Substitutions in a nanobody against a Haladaptatus DUF5666 protein

The nanobody covers a face of the Haladaptatus DUF5666 domain-containing protein built from several strands and their adjoining loops. Arginines and acidic residues mingle there with exposed tyrosine and tryptophan rings. All structures and binding outcomes here are computed, and none has been checked by experiment.

Target sequence: MTLVQTLGDVELGERIRMTVDGDSTIEGEATPVDYDPEERLRVEIDGEEDSRVRRDVRADRKNGDWTTPKVRRYTPNQGDWAVRGVVTDVRIEER

Starting nanobody, the binder: QVQLQESGGGLVQAGGSLRLSCAASGNKYSLYYMGWYRQAPGKEREFVAAIFWDGITDYADSVKGRFTISRDNAKNTVYLQMNSLKPEDTAVYYCASGSNDYWGQGTQVTVSS

Folding the sequences together gives this model.
Amino acid sequence: MTLVQTLGDVELGERIRMTVDGDSTIEGEATPVDYDPEERLRVEIDGEEDSRVRRDVRADRKNGDWTTPKVRRYTPNQGDWAVRGVVTDVRIEER
Amino acid sequence: QVQLQESGGGLVQAGGSLRLSCAASGNKYSLYYMGWYRQAPGKEREFVAAIFWDGITDYADSVKGRFTISRDNAKNTVYLQMNSLKPEDTAVYYCASGSNDYWGQGTQVTVSS
Repeated sequence: MTLVQTLGDVELGERIRMTVDGDSTIEGEATPVDYDPEERLRVEIDGEEDSRVRRDVRADRKNGDWTTPKVRRYTPNQGDWAVRGVVTDVRIEER
Repeated sequence: QVQLQESGGGLVQAGGSLRLSCAASGNKYSLYYMGWYRQAPGKEREFVAAIFWDGITDYADSVKGRFTISRDNAKNTVYLQMNSLKPEDTAVYYCASGSNDYWGQGTQVTVSS
């Protein structure tokens, strides 16, 4: 499965483990996925800590092709979501 | 498709209160991050408040203690309670979702002295 298909299959309560830029790992519990197979993918990921620092993964479909999923980070007090890296691998941990 | 519709704007005297609503339709999962932003004439759009899927909230310093964001998941609606309004709060208020990928059309808030 592609990265987009793997992320698109995430269900509420599942954990996502991702490799970013080929060397770092981000993991956390997913919200329900915003996945439109013709248009977009977005998954919001929290840490297990109580924090306003959040991340999401975003990809778009353009002319039948998906962009590579990118990780964005939320900046507290500023309401900004900025790209921090490219997803290079994804695994979903089932219960 | 996500569609966002703001309401509740209007004219209010300084010190007054307004409650804005943002009703959302479409895939409910894209509503877990919801934010309010505002833009006054001649100024850049600025952050006001946000609520995340687990209920954690965040505020700009300029509104903290005066504004409260909340959500009713059964109605797919996010609210912004604005108290102790000042003329400086005059702006078009926008609702955003999907980490700012989707925006409403805006609702005008005007605070008179």

Numbering runs sequentially along each chain and follows no antibody scheme. Every substitution is in the binder, and each mutant is built on and compared with the baseline, the best design so far.

1. Asp54Trp + Asn100Tyr is predicted to bind far more weakly. In the baseline, CDR2 Asp54 forms a salt bridge with target Arg54, and CDR3 Asn100 hydrogen-bonds to the backbone of target Gly79. Large rings replace both small polar groups, and the mutant cannot be placed reliably on the target. Either substitution could be responsible.

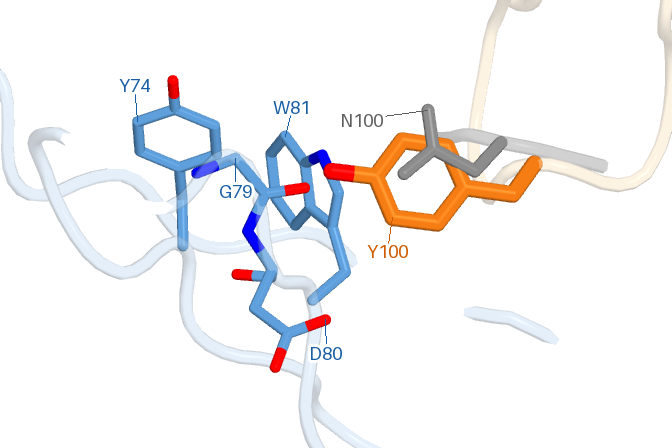
Asn100Tyr, overlaid on the baseline pose near target Gly79, Asp80 and Trp81, with the old side chain gray, the new one orange and target residues blue. Throughout, dashed lines are the polar contacts of just the one model drawn; some don't hold up in repeat predictions, and the text doesn't count them.

2. Ser30Ala + Asp58Leu brings a large predicted loss, with no dependable binding mode. CDR1 Ser30 only grazes target Asp34, but CDR2 Asp58 forms a salt bridge with target Arg52 and hydrogen-bonds to target Tyr74 and the Asn77 backbone. Leucine's side chain can make none of these bonds, so it is the likelier cause.

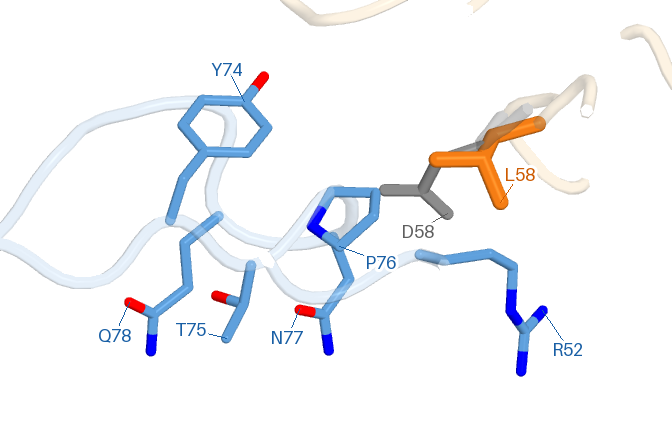
Asp58Leu beside target Arg52, Tyr74, Pro76 and Asn77.

3. Tyr32Val + Asn100Lys leaves predicted binding about level, and the baseline stands. In CDR1, valine keeps the tyrosine's contact with target Pro32 and adds target Thr31 and Glu44. Lys100 trades the Gly79 backbone bond for a salt bridge with target Asp80. New contacts evidently need not add up to a better interface.

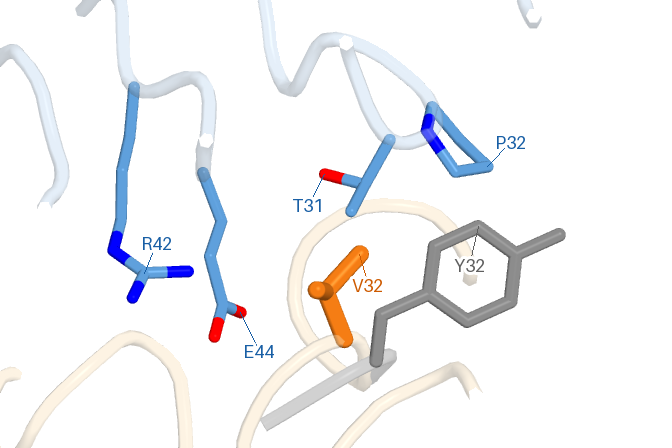
Tyr32Val with target Thr31, Pro32 and Glu44.

4. With Phe52Tyr + Asn100Leu, predicted binding falls sharply and the pose becomes uncertain. CDR2 Phe52 normally rests against target Arg54, Tyr74 and Trp81, where an added hydroxyl may not fit. Alternatively, binder position 100 may need a polar tip like that of asparagine or lysine, since both tyrosine and leucine there accompany large losses.

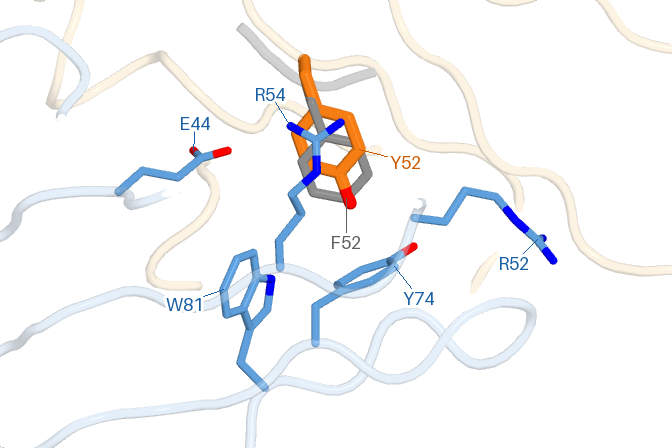
Phe52Tyr, overlaid on the baseline pose among target Arg54, Tyr74 and Trp81.

5. Tyr33Arg + Tyr102Val makes little predicted difference and is not kept. In CDR1, arginine lies against target Tyr74 and Trp81 as the tyrosine did, a natural place for its flat guanidinium group. In CDR3, valine gives up Tyr102's hydrogen bond and packing with target Arg40, while binder Tyr32 gains contact with target Arg42. The Arg40 interaction seems dispensable in this setting.

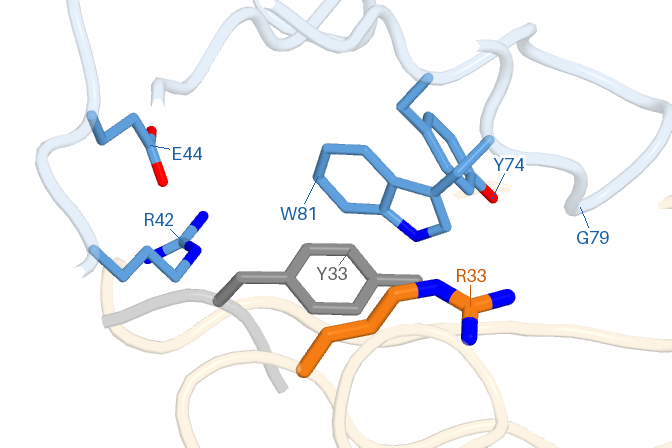
Tyr33Arg near target Tyr74 and Trp81.

6. Tyr32Pro + Ser99Gly is predicted to bind more tightly and becomes the baseline. The new proline touches target Thr31 and Glu44 instead of target Pro32. CDR3 loses Ser99's hydrogen bonds to target Arg42 and Asp56, but the Gly99 backbone now bonds to target Arg72, and the binder's Gly98 backbone to Arg42 and Arg72. Glycine may let the loop turn its carbonyls toward these arginines, though the proline could also contribute.

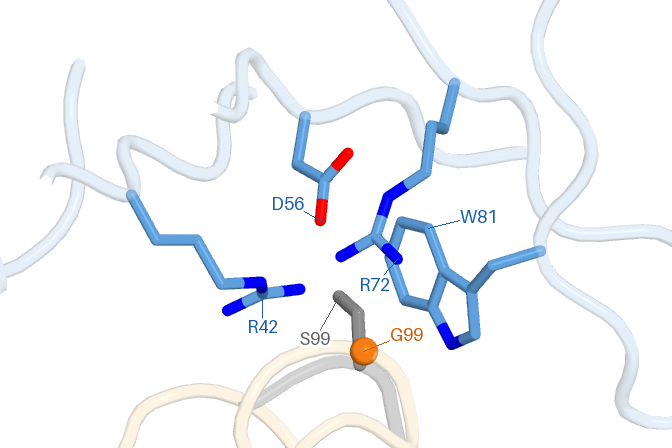
Ser99Gly amid target Arg42, Asp56, Arg72 and Trp81.

7. Tyr33Asp + Asp54Glu gives a predicted gain, and both substitutions are carried forward. Asp33 abandons the tyrosine's packing with target Tyr74 and Trp81 for a salt bridge with target Arg42, despite the like charge of target Glu44 nearby. Glu54 preserves the bridge to target Arg54 and remains close to target Asp46. The new charge pair is the most plausible source of the gain, although it is not tested alone.

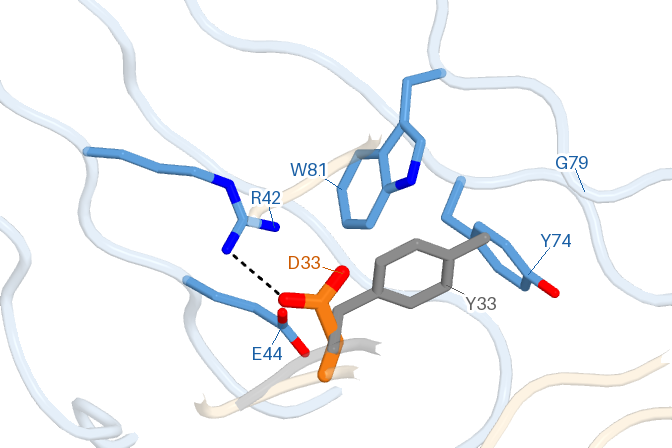
Tyr33Asp with target Arg42, Glu44, Tyr74 and Trp81.

8. Ile56Thr + Gly98Met is predicted to bind much more weakly. CDR2 Ile56 lies against target Ser51 and Arg52, whereas the more polar threonine only brushes target Arg54. Met98 reaches target Tyr74 but loses the glycine's backbone bond to target Arg42. Binder Trp53 also leaves target Leu12 and Pro32, suggesting that the whole nanobody shifts.

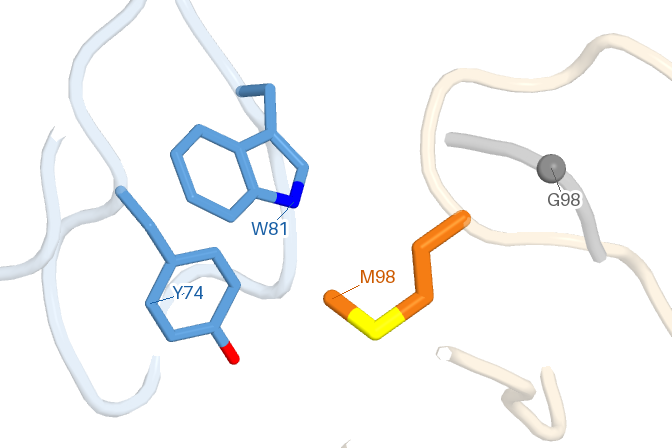
Gly98Met near target Tyr74 and Trp81, with the previous binder overlaid on the new pose.

9. A large predicted loss follows Asp33Arg + Trp53Phe. Arg33 rests on target Tyr74 and Trp81 and makes a backbone hydrogen bond with target Glu44, but the salt bridge to target Arg42 disappears, as does binder Gly98's bond to that arginine. In CDR2, the smaller Phe53 keeps target Leu12 and Thr31 but misses target Pro32. Arginine roughly matches tyrosine in mutant 5, so its likely drawback here is forfeiting what aspartate offers.

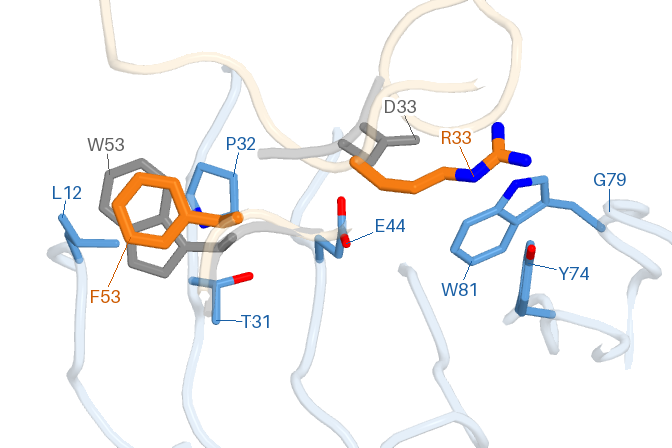
Asp33Arg and Trp53Phe with target Leu12, Thr31, Pro32, Glu44, Tyr74 and Trp81.

10. Gly99Leu + Asp101Glu is predicted to bind more weakly. In CDR3, Glu101 retains the aspartate's salt bridge with target Arg58. Leu99 exchanges the backbone bond to target Arg72 for contact with target Tyr74 and Trp81, and binder Trp53 again slips off target Leu12 and Pro32. Added hydrophobic contact apparently does not repay the rearrangement.

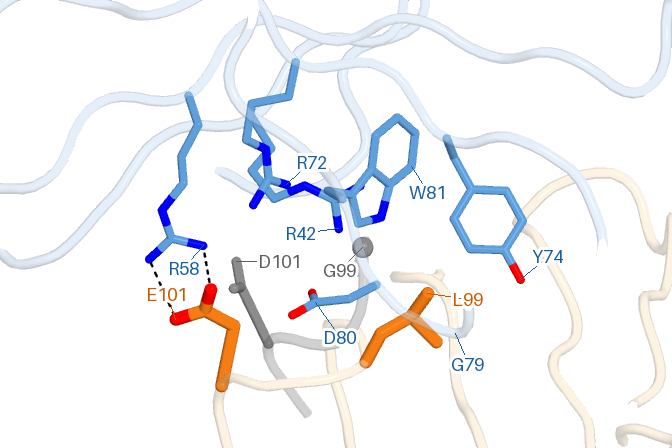
Asp101Glu and Gly99Leu near target Arg58, Arg72, Tyr74 and Trp81.

11. For Pro32Ala + Asp33Asn, the prediction is a loss. Alanine, like the proline, meets the target only lightly. Asparagine is nearly aspartate's shape but uncharged, and the salt bridge with target Arg42 fades to a glancing contact. New hydrogen bonds from binder Asn27 and Ser30 to target Asp34 do not compensate, which suggests that the charge matters.

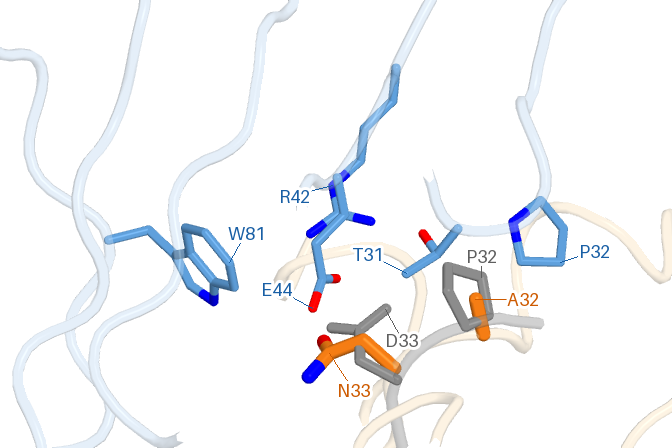
Asp33Asn and Pro32Ala beside target Thr31, Pro32, Arg42 and Glu44.

12. Tyr29Asn + Asp101Gly weakens predicted binding greatly. CDR1 Tyr29 skims target Pro32, Val33 and Tyr35, and asparagine makes no lasting contact. Glycine removes the salt bridge to target Arg58, probably the costlier change, and binder Trp53 loses target Leu12 and Pro32.

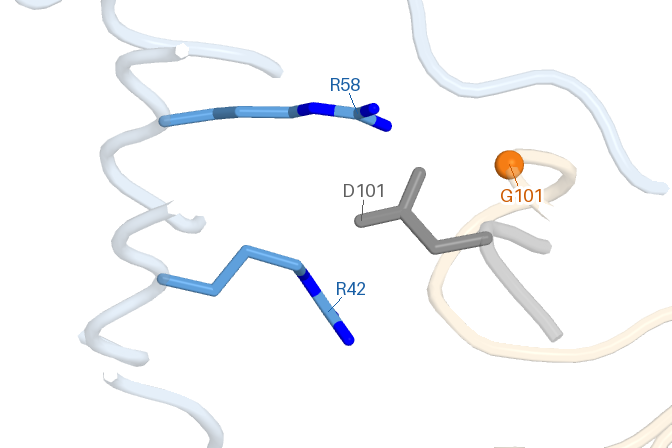
Asp101Gly near target Arg42 and Arg58.

13. Asp33Lys + Tyr59Asn produces a steep predicted loss. CDR2 position 59 bonds to target Asn77 through its backbone, so that contact survives. Lysine cannot pair with the positive target Arg42 and comes only loosely against target Glu44, Tyr74 and Trp81. The charge reversal is the more likely cause.

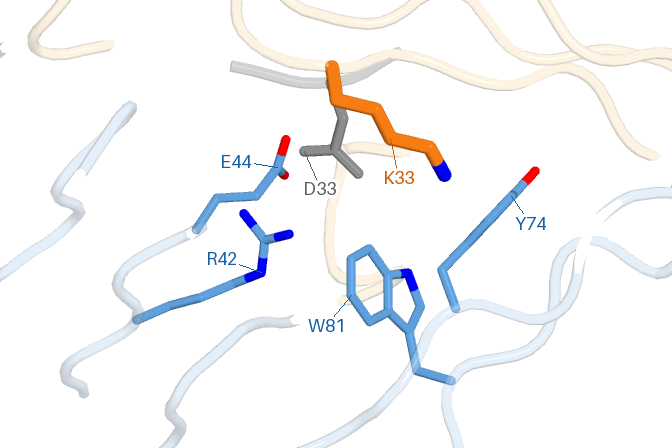
Asp33Lys among target Arg42, Glu44, Tyr74 and Trp81.

14. Tyr29Trp + Trp53Thr is predicted to bind far more weakly. Trp29 makes firmer contact than tyrosine, against target Val33 and Asp34. Threonine, however, lacks the broad ring that spans target Leu12, Thr31 and Pro32, and makes no stable contact. Uncovering this patch probably hurts, and binder Gly98's bond to target Arg42 also goes.

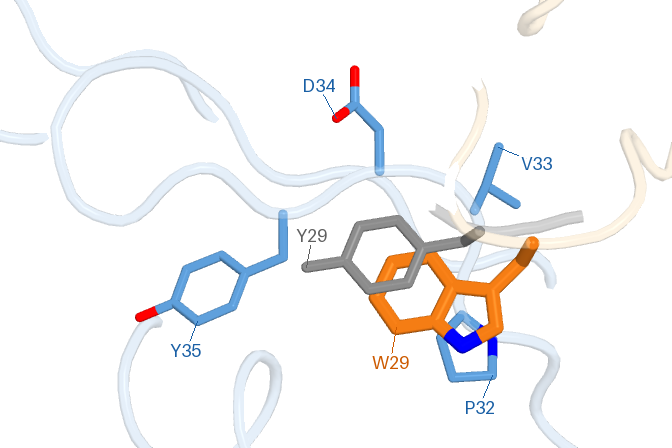
Tyr29Trp alongside target Pro32, Val33, Asp34 and Tyr35.

15. Leu31Ile + Ile56Val yields a predicted gain and becomes the baseline. Neither leucine nor isoleucine at CDR1 position 31 holds a contact with the target, and Val56 lies against target Ser51 and Arg52 just as isoleucine does. Binder Asp33 settles against target Glu44, but the contacts do not really explain the gain.

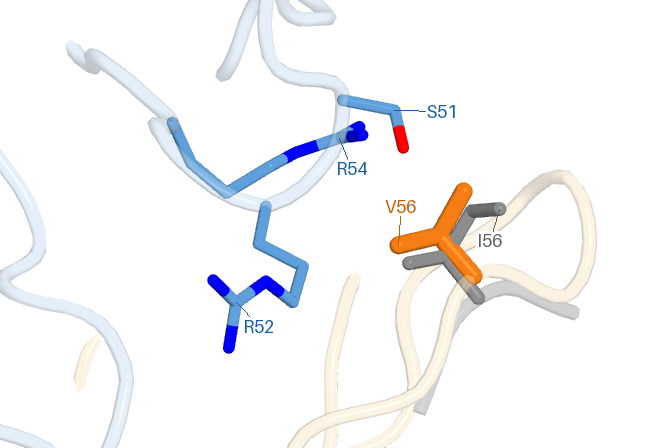
Ile56Val next to target Ser51, Arg52 and Arg54.

16. Tyr29Trp + Ala50Leu ends in a large predicted loss. Trp29 rests against target Asp34 and Tyr35, where tyrosine only grazes Asp34. In CDR2, Leu50 presses on target Tyr74, which alanine scarcely reaches. The fuller contacts do not explain the loss, though crowding is possible, and both mutants carrying Trp29 fare poorly.

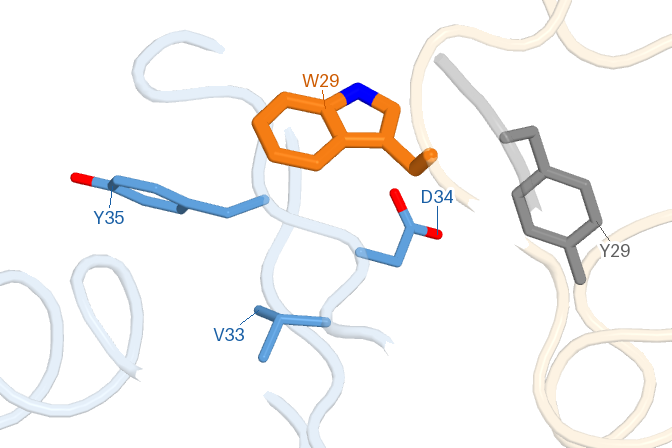
Tyr29Trp by target Val33, Asp34 and Tyr35.

The best design is mutant 15, which carries Leu31Ile + Tyr32Pro + Tyr33Asp + Asp54Glu + Ile56Val + Ser99Gly. It is predicted to bind far more tightly than the starting nanobody, with a confidently modelled interface.

Final sequence: QVQLQESGGGLVQAGGSLRLSCAASGNKYSIPDMGWYRQAPGKEREFVAAIFWEGVTDYADSVKGRFTISRDNAKNTVYLQMNSLKPEDTAVYYCASGGNDYWGQGTQVTVSS

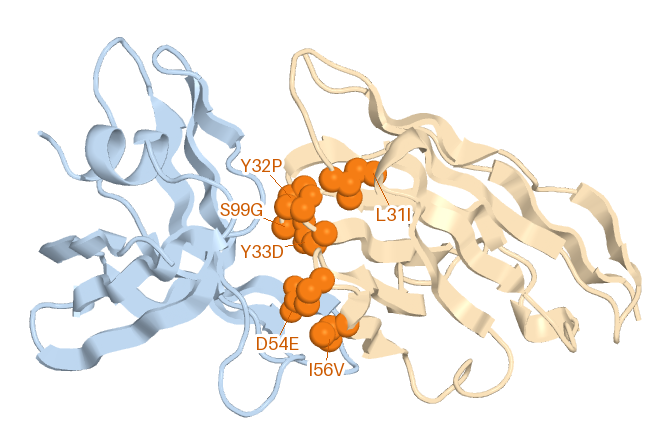
The whole final complex, with the target pale blue, the binder pale orange and side chains that differ from the start as orange spheres.

The predictions favor a binder that meets this target's arginines with acids: binder Asp33 at target Arg42, Glu54 at Arg54, Asp58 at Arg52 and Asp101 at Arg58. Binder Asp58 also bonds to target Tyr74 and Asn77. Glycines at binder positions 98 and 99 are favored, with their backbones engaging target Arg42 and Arg72.

Around these polar anchors, the preferred binder has Trp53 over target Leu12, Thr31 and Pro32, Phe52 against target Arg54 and Tyr74, and a modest aliphatic residue such as Val56 at target Ser51 and Arg52. Framework Tyr37 and Phe47, unchanged throughout, hold the target's Asn77 to Gly79 stretch.

The predictions argue against removing those acids, shrinking binder Trp53, adding bulk at binder positions 29, 50, 98 or 99, or placing leucine or tyrosine at 100. Because every mutant combines substitutions, these preferences remain inferences about individual positions.